# Side-chain preferences of a minibinder against the Gelderlandvirus 10 kDa anti-sigma factor

The binder covers a mostly helical surface of the 10 kDa anti-sigma factor from Gelderlandvirus, where nonpolar side chains lie among charged residues and adjoining loops. It is 92 residues long and meets this surface mainly through its second and third helices.

Target sequence: MTKFEVAREVVTIASLLIKFGRDDIVDKRDNFIAFINETMSGDKNWKRLNQSNFRKIISDLTVEEKGMLVEEFNEGFEDVYRHLTMHTNK

Starting binder: DEEEGGEGGEEELRELRREARKVYERLVRAARRYSNPKNRALYEGIERIAYQYLLRIERLRSAREARRVLRKFKPVADFLIEKMEEHAAAEQ

Folding the sequences together gives this model.
Amino acid sequence: MTKFEVAREVVTIASLLIKFGRDDIVDKRDNFIAFINETMSGDKNWKRLNQSNFRKIISDLTVEEKGMLVEEFNEGFEDVYRHLTMHTNK
Amino acid sequence: DEEEGGEGGEEELRELRREARKVYERLVRAARRYSNPKNRALYEGIERIAYQYLLRIERLRSAREARRVLRKFKPVADFLIEKMEEHAAAEQ
Repeated sequence: MTKFEVAREVVTIASLLIKFGRDDIVDKRDNFIAFINETMSGDKNWKRLNQSNFRKIISDLTVEEKGMLVEEFNEGFEDVYRHLTMHTNK
Repeated sequence: DEEEGGEGGEEELRELRREARKVYERLVRAARRYSNPKNRALYEGIERIAYQYLLRIERLRSAREARRVLRKFKPVADFLIEKMEEHAAAEQ
């Protein structure tokens, strides 16, 4: 999977959790990473995320890539991105 | 080979895979039913999640491991379906 494809799956899962009232999972980074790794464990091309590569995948999104995600997830992406770039863990 | 416990284990594994396919189909059907232009990308994501669980179960050669994953898949599917239904009702 490309770095962008990984980011898109992360955004999709975060968006689902936030929309469905489980932003508590997204806001605890370790829990969120564990949830994503569990969910994607069926994909042999999925490389397990950790705090370091998770942050890098999100921070390395280009303006063009963010624009694609905004188009795909509508105006909700900005809120999701804020959740994904927070430093909050518990 | 024989790691799955022979004929009995293979039969259970086939049944677990069939059950997983039913859960998968139910979840995908709900995602498509409640899809609209605002949530299309999100609900396509639900379809991908469903597919990942199905693939995982279909790749396992142990009935014990397939049962373990299916026990996780069912509650995830139920939760997602419930939430999609709640959101559809609220849009009325």

All structures and binding effects here are model predictions, and experiments might show something different. Each mutant is built from and compared with the template, the best design up to that point. Edits always fall on the binder, and target residues are identified as such.

## The contact face of helix 2

Histidine in place of Gly45, with tyrosine in place of Gln52, is computed to be strongly negative for binding. In the template, Gly45 grazes target Thr12, while Gln52 rests against target Met40 and Asp43 and hydrogen-bonds to the latter's backbone. The mutant cannot be placed reliably on the target. Crowding is plausible, but either edit could be responsible.

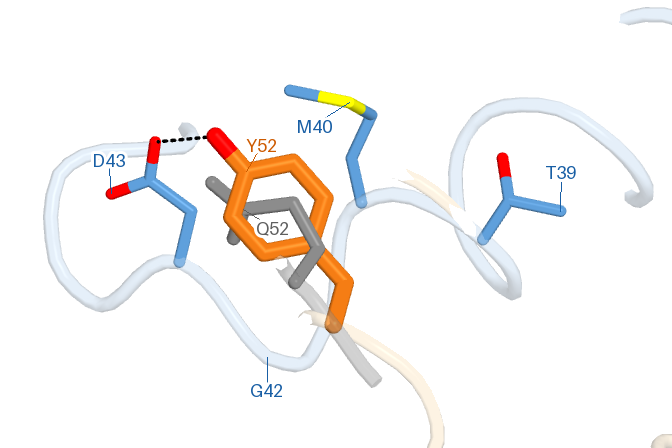
Tyrosine (orange) in place of Gln52 (gray), with target Thr39, Met40, Gly42 and Asp43 (blue). Each close-up shows one of several predicted models, with close polar atoms joined by dashes; the text follows the consensus of the predictions, so the two can differ.

The mutant with isoleucine in place of Arg48 shows far poorer predicted binding. Although close to the like charge of target Arg8, the arginine forms a salt bridge with target Glu9 and a hydrogen bond to target Thr12. An isoleucine side chain can make neither, and no dependable complex emerges.

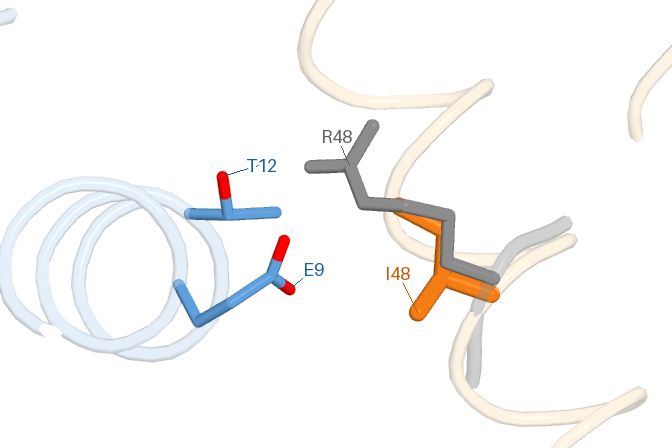
Isoleucine in place of Arg48, with target Glu9 and Thr12.

With leucine in place of Arg48, affinity is expected to fall sharply. The binding geometry is again uncertain. Two differently branched hydrocarbons fare alike, suggesting that this site needs arginine's charge or hydrogen bonding.

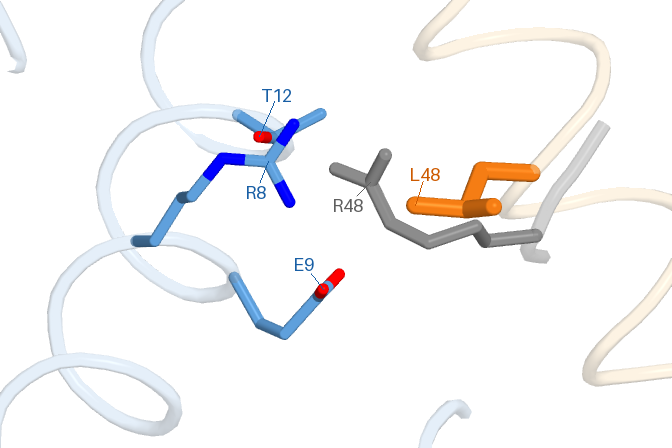
Leucine in place of Arg48, with target Arg8, Glu9 and Thr12.

## Polar and nonpolar contacts along both helices

Glutamate in place of Lys72, with aspartate in place of His87, seems to diminish modelled affinity. Position 72 trades a salt bridge with target Glu38 for a likely repulsion. Asp87 pairs with target Lys19, but gives up histidine's hydrogen bond to that residue's backbone and its packing against target Lys19 and Phe20. The new ion pair apparently cannot cover the combined losses.

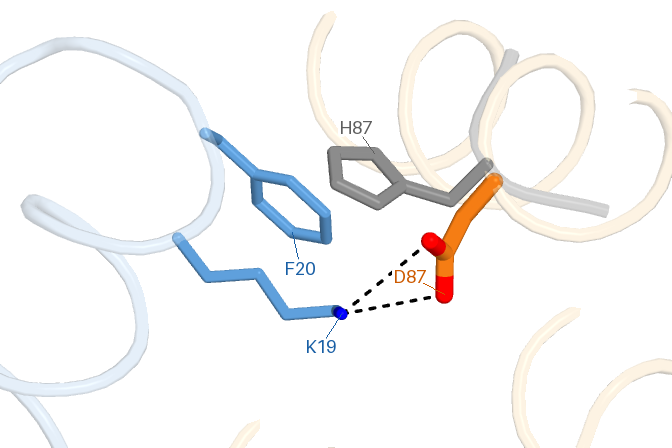
Aspartate in place of His87, with target Lys19 and Phe20.

Computed against the template, valine in place of Ile49 with histidine in place of Arg56 is strongly negative for binding. Valine keeps the contact with target Thr39, and histidine keeps those with target Ser41 and Gly42. The salt bridge from position 56 to target Glu38 disappears, which may contribute, though the two edits cannot be separated.

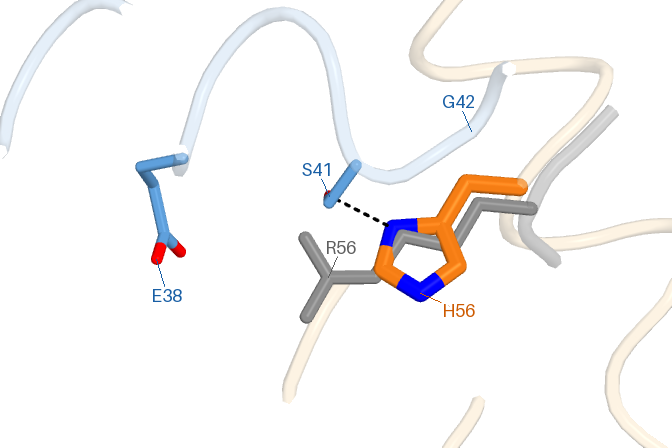
Histidine in place of Arg56, with target Glu38, Ser41 and Gly42.

The mutant with tryptophan in place of Leu42 shows much poorer predicted binding. Leucine nestles against target Ser15, Leu16 and Lys19, whereas the mutant finds no convincing placement. The broad indole ring is probably too large for this space.

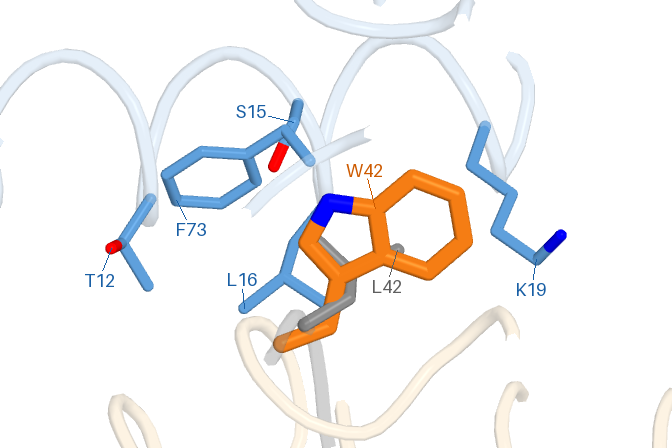
Tryptophan in place of Leu42, with target Ser15, Leu16, Lys19 and Phe73.

With phenylalanine in place of Ile49, affinity is expected to drop steeply. The ring still meets target Thr39, but Tyr43 loses its packing with target Phe20, Arg56 its packing with target Ser41, and His87 its hydrogen bond to target Lys19. Such scattered losses suggest that the added bulk shifts the binder.

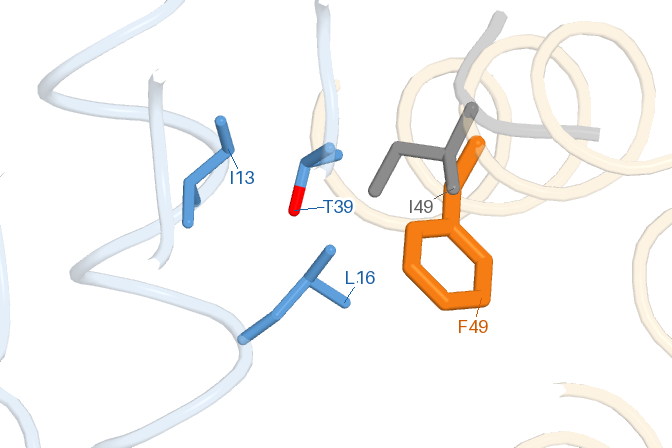
Phenylalanine in place of Ile49, with target Ile13, Leu16 and Thr39.

## Helix 3 and its neighbours around target Phe20 and Phe35

Methionine in place of Arg56, with tyrosine in place of Phe79, appears to reduce modelled affinity greatly. Methionine still touches target Gly42 but lacks arginine's polar bonds to target Glu38 and Ser41. Tyr79 hydrogen-bonds to the backbone of target Phe20 instead of packing against it, and Tyr43 also loses that partner. Either site could account for the decline.

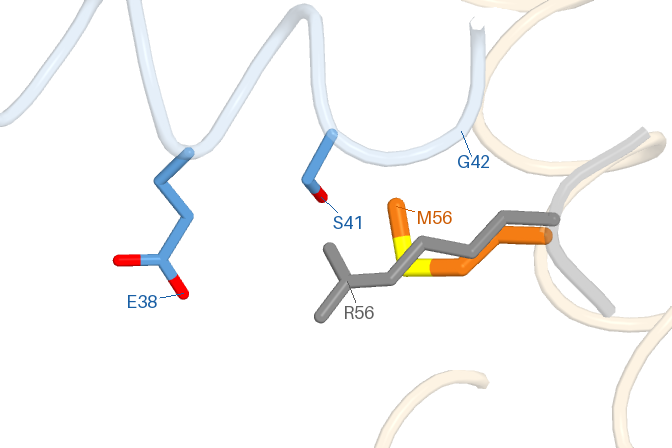
Methionine in place of Arg56, with target Glu38, Ser41 and Gly42.

Histidine in place of Phe79, with glutamate in place of His87, is computed to be strongly negative for binding. His79 stays against target Phe20, though with a more polar ring. Glu87 exchanges histidine's packing and backbone hydrogen bond for a salt bridge with target Lys19, while Tyr43 and Arg56 also lose packing. Again, the ion pair seems insufficient compensation.

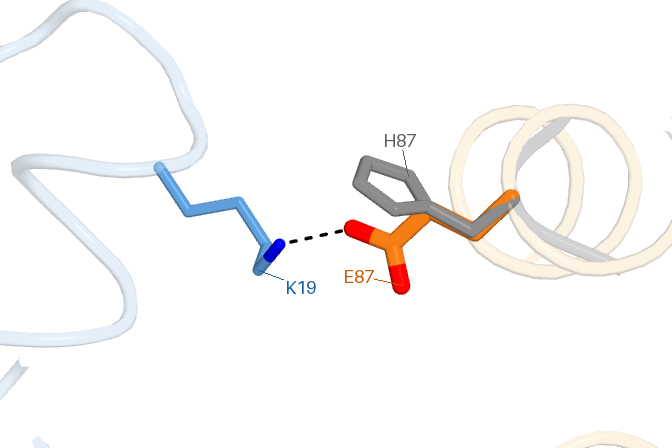
Glutamate in place of His87, with target Lys19 and the old binder laid onto the new pose.

The mutant with methionine in place of Ala41 and tyrosine in place of His87 shows far poorer predicted binding. Position 41 keeps target Glu72 but loses target Phe73. Position 87 still touches target Lys19 but loses its hydrogen bond and its contact with target Phe20. One or both larger side chains may fit badly.

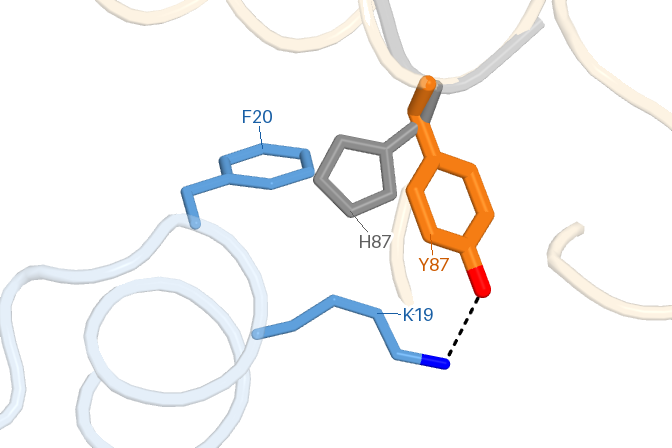
Tyrosine in place of His87, with target Lys19 and Phe20.

With leucine in place of Val76, affinity is expected to increase. Valine makes no lasting contact, whereas leucine, one carbon longer, just reaches target Phe35. It plausibly fills a nonpolar gap, outweighing the contact lost between Arg56 and target Gly42. This mutant replaces the starting binder as the template.

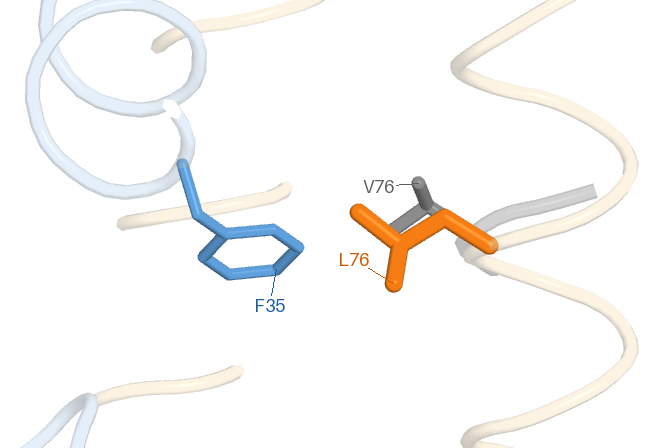
Leucine in place of Val76, with target Phe35.

Glutamine in place of Arg56, with phenylalanine in place of Leu80, seems to enhance modelled affinity. Glutamine forgoes the salt bridge but keeps hydrogen bonds to target Ser41 and the backbone of target Glu38, adding one to the backbone of target Thr39. Phe80 lies against target Phe20, as leucine does, and Ile46 now joins it. Hydrogen bonding, aromatic packing or both may explain the gain, and both edits enter the template.

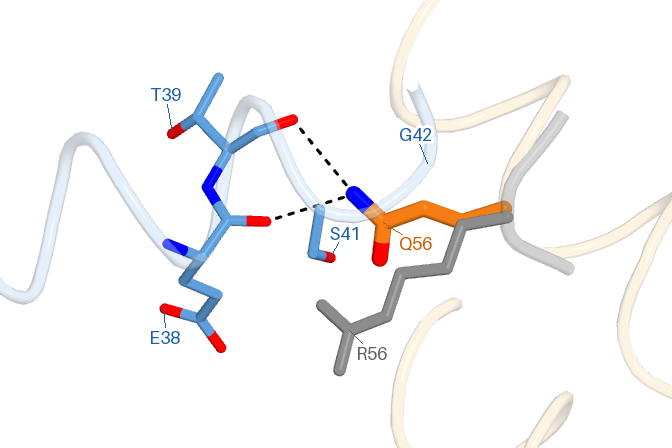
Glutamine in place of Arg56, with target Glu38, Thr39, Ser41 and Gly42.

Alanine in place of Phe79, with methionine in place of Phe80, is computed to be strongly negative for binding. Alanine reaches neither of the ring's partners, target Phe20 and Arg22. Met80 retains contact with target Phe20, but Tyr43 does not, and Leu42 parts from target Phe73. Removing both rings probably loosens the nonpolar cluster.

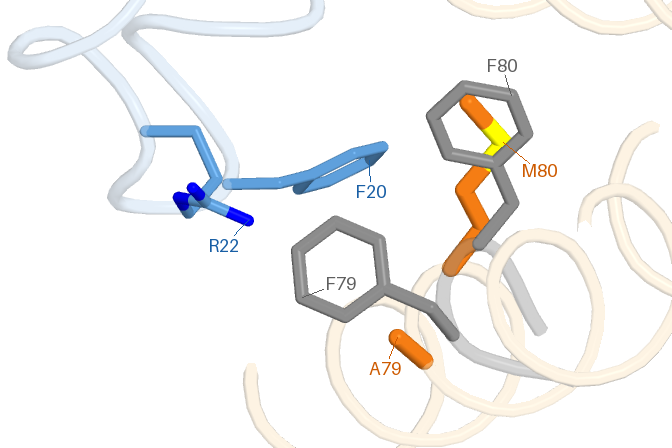
Alanine in place of Phe79 and methionine in place of Phe80, with target Phe20 and Arg22.

## Helix 2 and the target loop around Asp43

The mutant with serine in place of Asp1 and arginine in place of Gln52 shows better predicted binding. Arginine preserves glutamine's contact with target Met40, adds target Gly42 and forms salt bridges with target Glu9 and Asp43, although Ile49 leaves target Thr39. Position 1 makes no persistent contact in either form, so Arg52 is the likelier cause, though it is not tested alone. Both edits are carried forward.

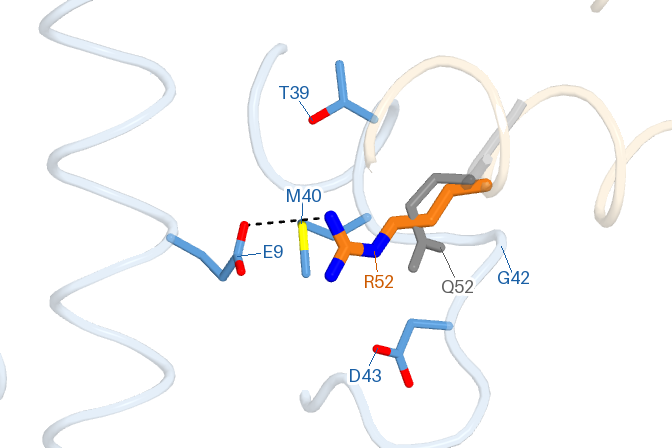
Arginine in place of Gln52, with target Glu9, Met40, Gly42 and Asp43.

With arginine in place of Lys38 and serine in place of Arg59, affinity is expected to decrease greatly. Position 38, in a binder loop, only brushes target Asn74, and as arginine also target Glu75. Arg59 hydrogen-bonds to the backbone of target Gly42 and lies against target Lys44 despite their like charges. Serine does neither, a plausible cost, and Gln56 also loses its bond to target Ser41.

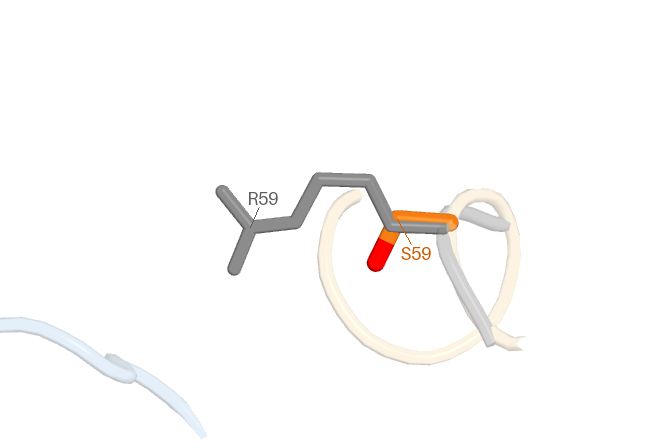
Serine in place of Arg59, with the old binder laid onto the new pose and no target residue near enough to draw.

Glycine in place of Arg59 appears to diminish modelled affinity severely. The contacts from position 59 to target Gly42 and Lys44 vanish and Ala41 loses target Phe73, despite some added packing elsewhere. Glycine may also destabilize the helix, but lost reach is an explanation that fits serine as well.

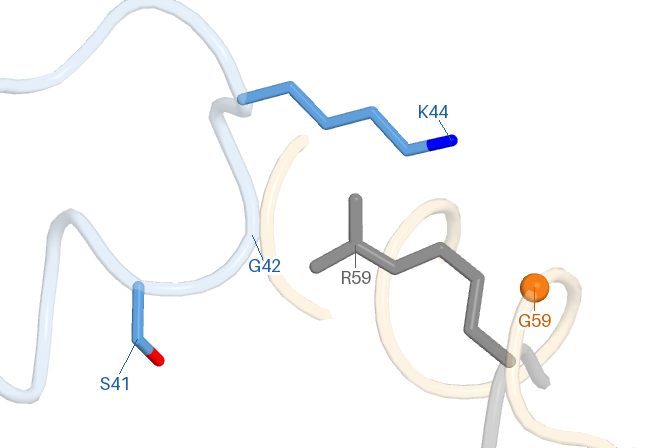
Glycine in place of Arg59, with target Ser41, Gly42 and Lys44.

Computed against the template, tyrosine in place of Arg52 with serine in place of Tyr53 is negative for binding. Tyr52 lies against target Met40, Gly42 and Asp43 but forms neither salt bridge. Position 53 loses target Thr39, which Ile49 regains. The result fits a preference for positive charge at position 52, although removing the Tyr53 ring may also matter.

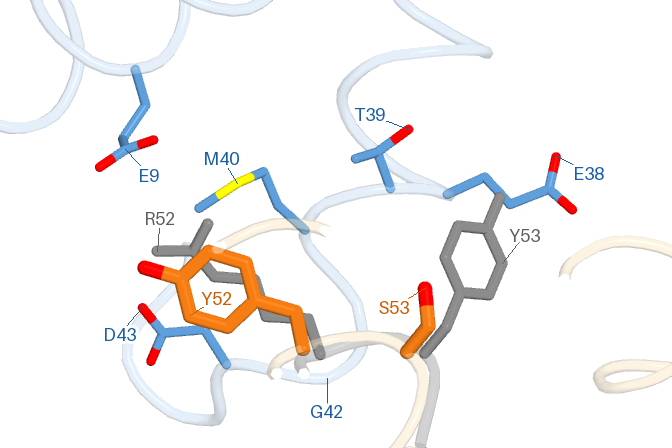
Tyrosine in place of Arg52 and serine in place of Tyr53, with target Glu9, Thr39, Met40 and Asp43.

## The whole interface

The best design carries Ser1, Arg52, Gln56, Leu76 and Phe80. It is predicted to bind far better than the starting binder, with a confidently modelled interface.

Final binder: SEEEGGEGGEEELRELRREARKVYERLVRAARRYSNPKNRALYEGIERIAYRYLLQIERLRSAREARRVLRKFKPLADFFIEKMEEHAAAEQ

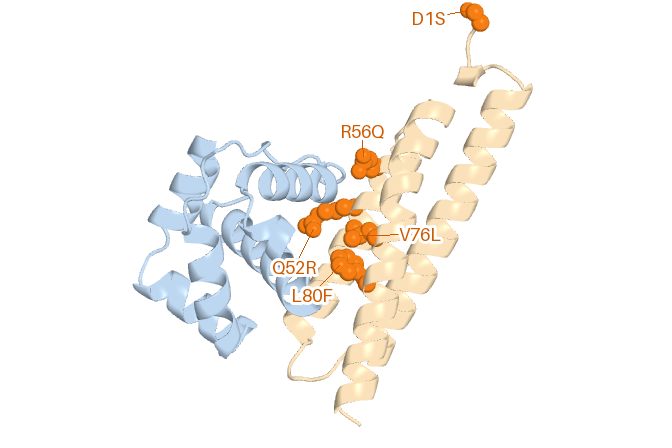
The final complex, with the target pale blue, the binder pale orange and side chains that differ from the start as orange spheres.

The predictions favor a largely nonpolar cluster around target Phe20, built from Tyr43, Ile46, Phe79 and Phe80 and bordered by Lys83 and His87. Leucine suits position 42, beside target Leu16, and position 76, beside target Phe35. Along helix 2 they favor long polar side chains: arginine at 48 for target Glu9, arginine at 52 for target Glu9 and Asp43, glutamine at 56 for target Ser41, and arginine at 59 for the backbone of target Gly42.

They disfavor aliphatic residues at 48, tryptophan at 42, phenylalanine at 49 and shortening at 59. Less certainly, because the edits come in pairs, they also argue against enlarging Gly45, placing an acid at 72, replacing His87 or removing the rings at 79 and 80.